Nanobody design against an oxidoreductase FAD-binding domain protein

An arginine on a strand of the target, an oxidoreductase FAD-binding domain protein, marked this site, with an acidic loop and a set of aromatic side chains around it. All structures and changes in binding described here were computed, and none was measured.

Target sequence: MADGTARNGTPFRPAAEAPNMDIEGTPVTVESSRDVGAETIALELETPEGFDALPGQFVLLRAVPWDVDESAEIDDDDVVMRHYTLSSPGVDETFEITVGIDPDGDLSPWLADLEGGETVHVEGPFGTITYEGDRDVVAVAGGPGVGPAVAIAEAAHEAGHDATVIYQDDAPAHEDRLEALEDAGADVAVLEDDDEAGLVDAIDSHVDDGQLYAFGFETFVTTVADAIDDAGGDADEALIENFG

Starting nanobody: QVQLVESGGGSVQAGGSLRLSCAASGRTFIIVYMAWFRQAPGKERENVAVINSYDGRTYYAESVKGRFTISRDNAKNTVYLQMNSLKPEDTAVYYCAAYDAGGPFTDRGPPKVYWGQGTQVTVSS

Predicted structure:
């Protein structure tokens, strides 16, 4: 009741501009949670019936009032909705998403406390960027883009194709999976956030090695697109997901 | 930023039809829901129709069910509102909206909404 109502300097009100829809998503069980990096977890979720997701696709995850215990920061009348890209190479009995934890966030602190057996609601799969196990790949990732990048690289390796991962993040996640990919023969570069020259050089070295994928926030994916073009590639042929 | 431009508004007699268009441009990023809203003079903005950009599911305000149809053309990044059997009470400025649901590292606040500038629809008796 108290938040979202007009007060001095009141920001935008979500209820007046929210979708007028009775959509709750599909309830799924959280099967497990694990730490995968500094303030980053991976959630393993029960696969809903008919859920045929490919690496590169995403879900909308919803926390509805009846899923959240009273200690959470979500009011009974609020619905919080976030998208998460698949971070597993495929979908079988479960699939994985990767979640960055903002201690002051609306949803991620609650997700960080999940241990297994709790319910979340998902919609999807959505997205037109996919990998079908059909070619060599070069996956370029910034920040949360590591989830889909590792997933695509693993799917490529499992399908007998070559994989390259170029990953920029000061606080890398999924380092064990990146190491396993490298041990299996993938090319892996992990770069600090301020190493734009290293990012450009890595892209130049690998621009012709497979289908290019890029995942990250707008500044990152813009830099990657420019680097692809400068390397003699074609950024219009790259599969780029801009997280915003 | 996403920019939304509405077109197709105008004046029509009661019982007539109009088709509104909303062209989205700007950088690509994840927008799952798009919607039409309307605002009559002196009234609050109200949702008219919503469409899921990926699976095409639609939702309508009760006052327009059976008369209005929302649709999309993803190749053109355009959402349409076909308005049939128009009534004087449909007179309003119509706005297109696009919803950014937020991602794994933007975990603050409700979905960000992008709005068009609006297009006027006037239905005369």

Numbering runs sequentially along each chain, without an antibody scheme. That arginine, target R82, formed a salt bridge with D107 in the binder's CDR3 loop, while CDR1 and CDR2 covered target F58 and F126. Each trial modified the best design so far, called the reference.

Trial 1 combined F29Q in CDR1, Y54D in CDR2 and T106K in CDR3. Y54 had rested on target F58, F126 and G127, while the other two were peripheral. The model expected binding to fall sharply. No reliable pose emerged, and placing a charge against aromatic rings may have contributed.

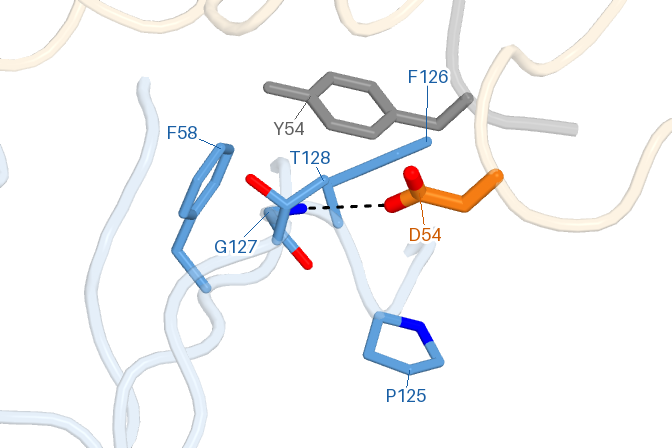
Y54D, with the old side chain in gray, the new one in orange and target residues including F58, F126 and G127 in blue. Throughout, dashed lines are the polar contacts of just the one model drawn; the discussion ignores those that don't recur across predictions.

Trial 2 made V50F, D107V and P110V. V50 had touched target P19 and M21, P110 had no steady partner, and D107 had paired with target R82 and hydrogen-bonded to the backbone from D106 to S108. There was reason to expect much weaker binding. The variant could not be placed with confidence, plausibly because valine cannot replace the aspartate's polar network.

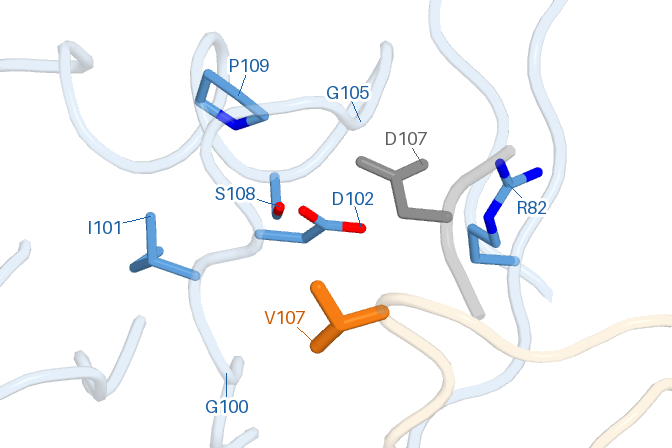
D107V beside target R82, G105 and S108.

Trial 3 made V32A, F105D and T106V. V32 had contacted target F58, L60 and F126, F105 had met G100, P144 and F217, and T106 had grazed R82. Against the reference, the variant roughly tied on predicted affinity and was not kept. In a shifted pose, A32 made little contact, but D105 and V106 gained backbone hydrogen bonds with target H83 and R82, perhaps offsetting the lost packing.

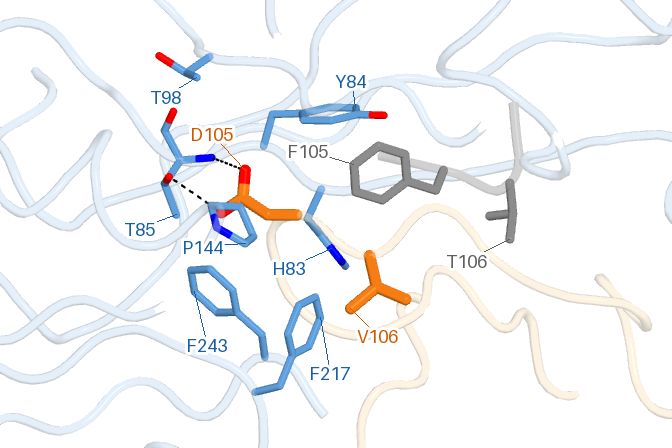
F105D and T106V near target H83, P144 and F217, with the old binder laid onto the new pose.

Trial 4 paired Y99D with P111A in CDR3. Y99 had lain against target A18 and P19 and hydrogen-bonded to the E17 backbone, while P111 had brushed M81. The prediction was that the pair weakened binding. The pose was uncertain, though aspartate probably lacked the tyrosine's reach.

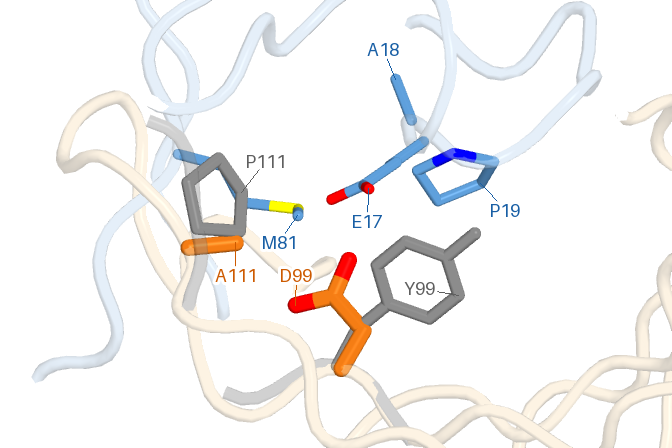
Y99D and P111A near target E17, P19 and M81, with the variant laid onto the earlier pose.

Trial 5 made R57S and R108G. R57 had formed a salt bridge with target E123, and R108 with D102 and D104. Against the reference, these changes likely lost on binding. No dependable structure resulted, but removing positive charges opposite acidic residues was a plausible cause.

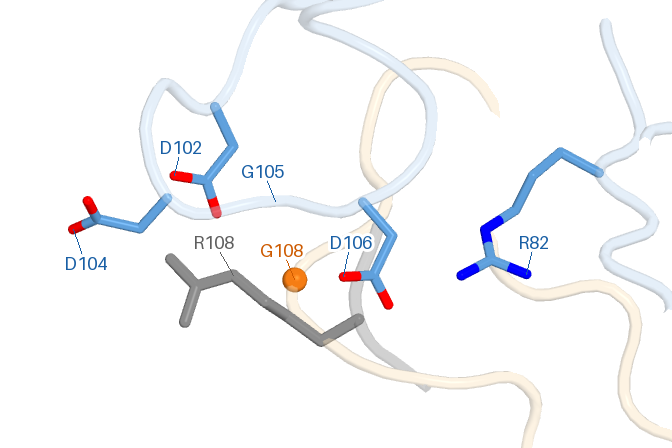
R108G beside target D102 and D104.

Trial 6 made T28N and N52F. T28 had only skimmed target N242, and N52 had done the same at E123 and F126. The mutant was predicted to bind less avidly than the reference. Its placement was unresolved, and such light original contacts did not explain the loss.

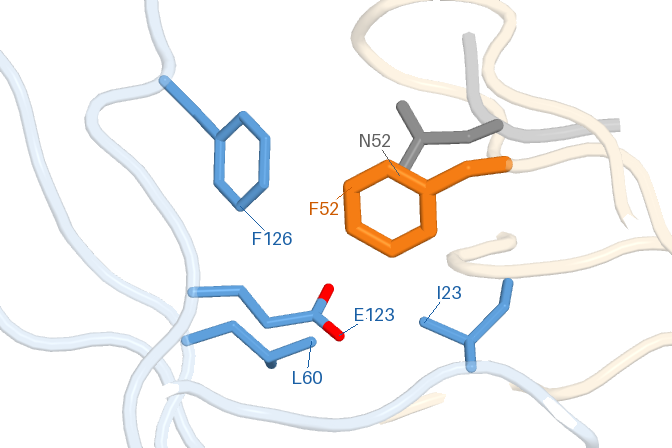
N52F near target L60, E123 and F126.

Trial 7 made V32L and Y54F, at binder positions that had both leaned on target F58 and F126. For this pair, the model expected binding to drop steeply. It offered no trustworthy pose. Leucine may have crowded the patch, or the tyrosine hydroxyl may have mattered more than its starting contacts suggested.

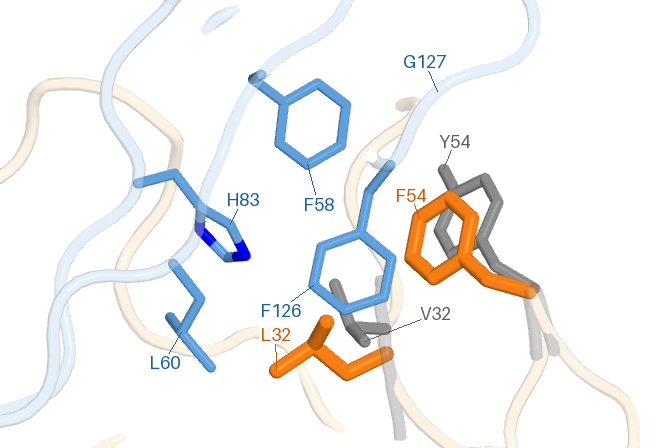
Y54F and V32L against target F58, L60, H83 and F126.

Trial 8 combined Y59M, Y99W and G102D. Y59 had touched target I23, Y99 had met E17 through P19, and G102 had shared a backbone hydrogen bond with H83. There was reason to expect far weaker binding. With no settled pose, crowding by the larger CDR3 side chains remained only a possibility.

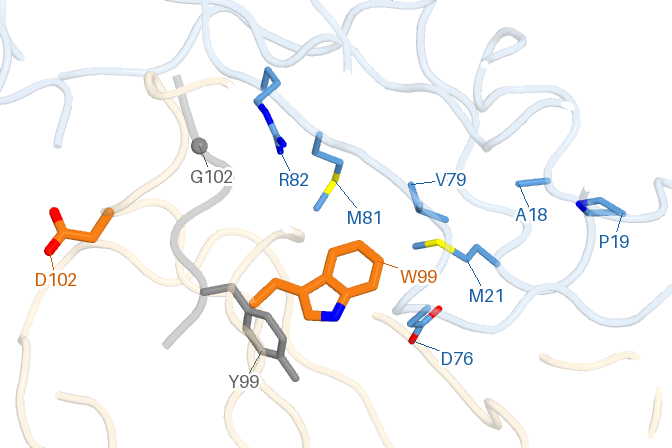
Y99W and G102D near target P19, M81 and R82.

Trial 9 made F29N, Y54L and G102Q. F29 had grazed target N242 and G244, Y54 had covered F58 and F126, and G102 had bonded to H83. Against the reference, still the starting design, the variant lost on predicted affinity. It had no clear pose, and losing either the ring at 54 or glycine's flexibility at 102 could have been responsible.

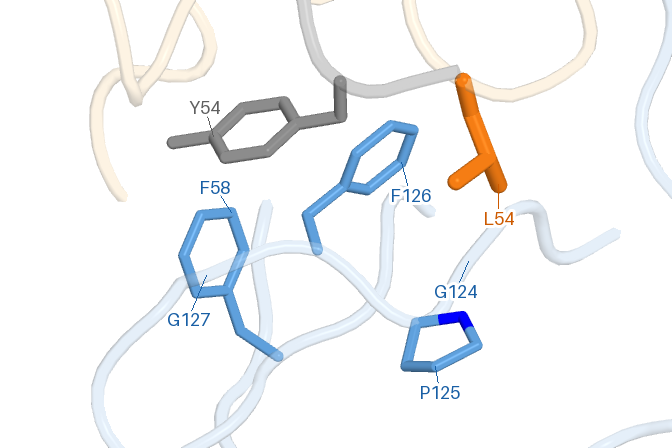
Y54L beside target F58, F126 and G127.

Trial 10 joined V32A with P104F and P111L in CDR3. V32 had sat on target F58, L60 and F126, P104 on Y84 and P144, and P111 lightly on M81. The prediction was that these changes greatly strengthened binding, and the variant became the reference. The pose shifted, bringing F104 against target F58, H83 and F243. L111 met target V79 and M81, with a backbone hydrogen bond to V79, and binder Y54 gained a hydrogen bond to H83. Since V32A had also appeared in a tie, added hydrophobic burial at the former prolines seemed the likelier cause, although no change was isolated.

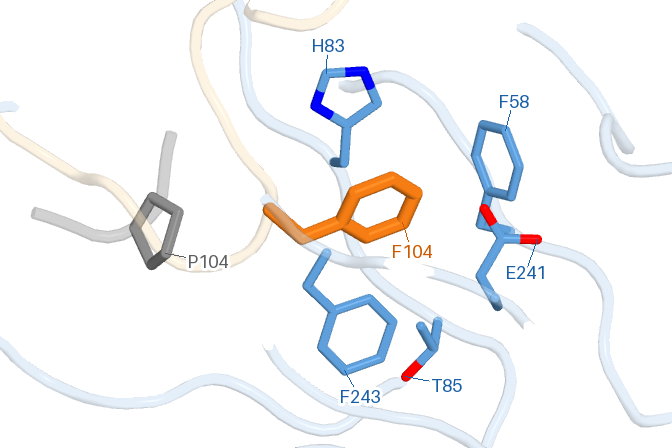
P104F among target F58, H83 and F243, with the old binder laid onto the new pose.

Trial 11 made F29L and I30G in CDR1. F29 had no steady contact in the new reference, and I30 lay against target H83. The pair likely won on binding and was carried forward. L29 brushed target N242 through G244, and G30 scarcely reached H83. Binder G102 regained a hydrogen bond to H83, while F105 exchanged target F217 for Y84. Trimming CDR1 may have let CDR3 settle.

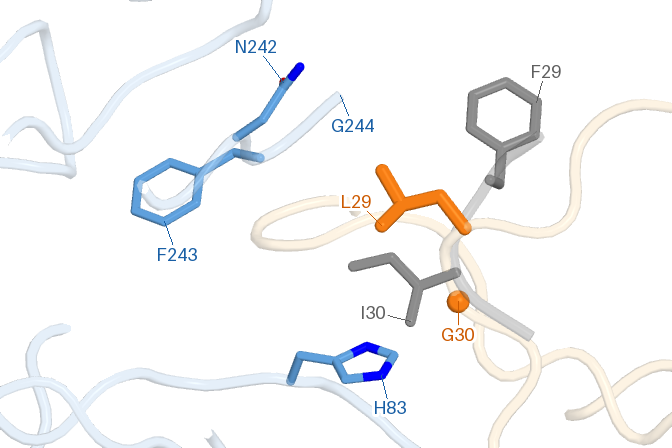
F29L and I30G near target H83, N242, F243 and G244.

Trial 12 made L29R and G109Y. L29 had lightly touched the target's C-terminal residues, and the G109 backbone had hydrogen-bonded to target R82 and D106. The mutant was expected to bind far less avidly than the reference. R29 met target N242 and G244, while Y109 lay on P65, V80 and D106 without the glycine's hydrogen bonds. Binder P110 also left target I74 and D78, suggesting that the bulky ring disturbed this turn.

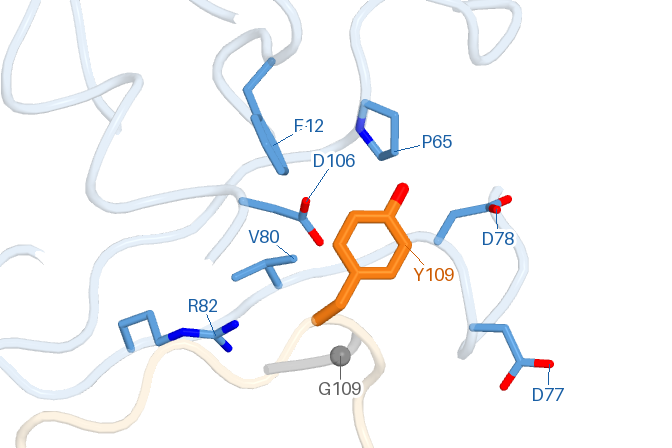
G109Y among target P65, V80, R82 and D106.

Trial 13 combined D55T, Y99H and F105I. D55 had contacted target F126, Y99 had met P19 and M21, and F105 had covered Y84, T85, P144 and F243. The model expected a large fall in binding. T55 and I105 kept those partners in a shifted pose, with I105 adding backbone bonds to target H83 and G100, while H99 moved to D76 and M81. Binder T106, D107 and R108 lost polar links to target R82, D106 and D102, which may have outweighed the gains.

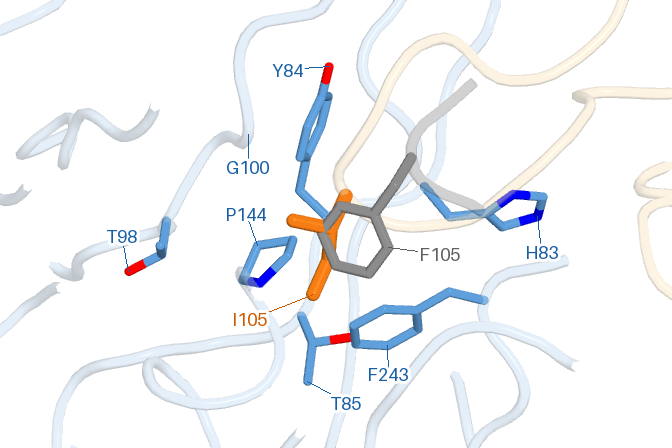
F105I beside target H83, Y84, T85 and P144.

Trial 14 made Y33R, Y54I and D107G. Y33 had touched target M21 and I23 and hydrogen-bonded to E123, Y54 had engaged F58, L60, H83 and F126, and D107 had held R82 and the stretch through S108. There was reason to expect much weaker binding. No convincing pose was found, perhaps because several well-connected side chains went at once.

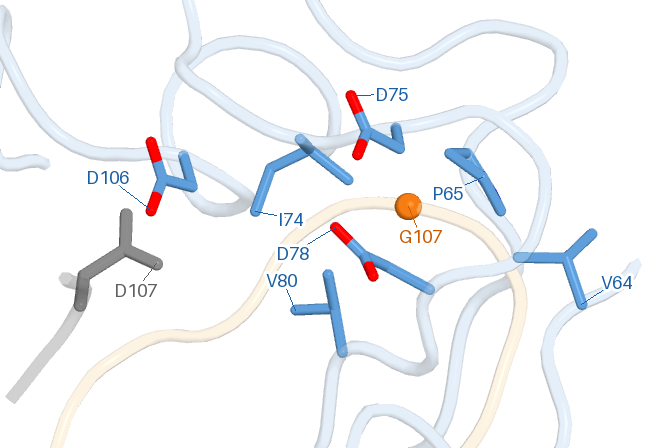
D107G near target D78, V80 and D106, with the variant laid onto the earlier pose.

Trial 15 made L29I, Y59L and F105N. L29 had skimmed target N242 through G244, Y59 had rested on I23, and F105 on Y84, T85, P144 and F243. The variant won on predicted affinity and became the reference. As the pose moved, I29 settled against target N242 and G244, and L59 kept only light contacts. N105 hydrogen-bonded to the side chain and backbone of target T85, which may have helped. Its backbone bond to target H83 was less telling, since aspartate and isoleucine had also made it in variants that brought no gain.

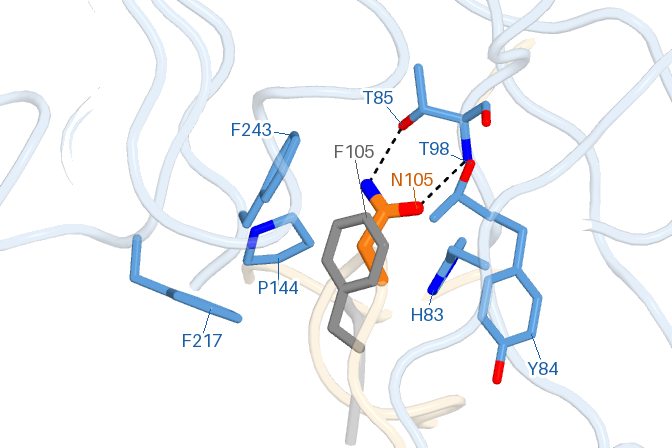
F105N beside target H83, T85, P144 and F243.

Trial 16 made D55Y and F104Y. D55 had touched target F126, and F104 had nestled among F58, H83 and F243, sharing a backbone bond with F243. Against the reference, the pair likely lost heavily on binding. Both tyrosines kept those contacts in a shifted pose, so the contacts did not explain the result. Burying a hydroxyl at 104 was one possible cost.

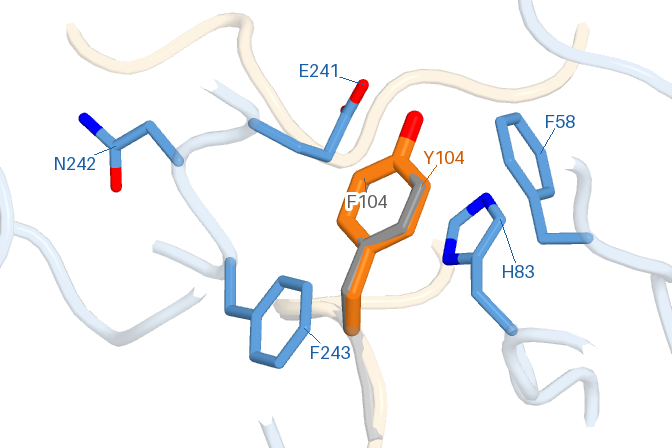
F104Y among target F58, H83 and F243.

The best design overall came from trial 15. It carried F29I, I30G, V32A, Y59L, P104F, F105N and P111L, had a confidently modelled interface, and was predicted to bind far better than the start.

Final nanobody: QVQLVESGGGSVQAGGSLRLSCAASGRTIGIAYMAWFRQAPGKERENVAVINSYDGRTLYAESVKGRFTISRDNAKNTVYLQMNSLKPEDTAVYYCAAYDAGGFNTDRGPLKVYWGQGTQVTVSS

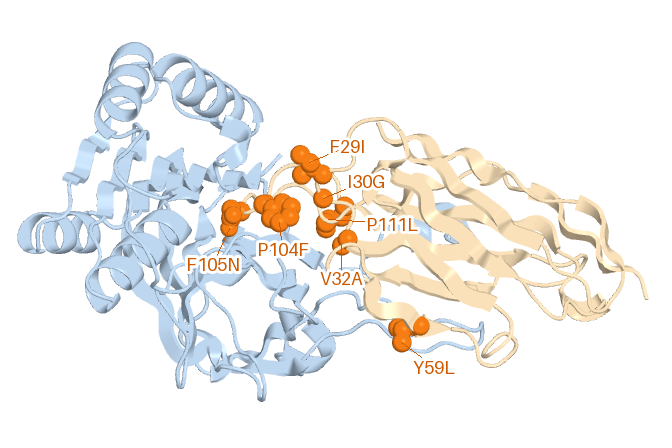
The final complex, with the target in pale blue, the binder in pale orange and side chains that differ from the start as orange spheres.

The predictions favored a binder whose CDR3 carried most of the interface. That meant phenylalanine at 104 against target F58, H83 and F243, asparagine at 105 bonding to T85, and leucine at 111, which ended up against V80 and R82. They also favored keeping binder D107 and G109 at target R82, with arginines at 57 and 108 opposite target E123 and D102. Binder Y33 and Y54 supplied both packing and hydrogen bonds, alongside small residues at 30 and 32 and an aliphatic one at 29. Because every trial bundled changes, these individual preferences remain inferences. The predictions argued against stripping those charges, replacing Y54 or Y99, enlarging the binder's glycines at 102 and 109, or placing tyrosines at 55 and 104 together.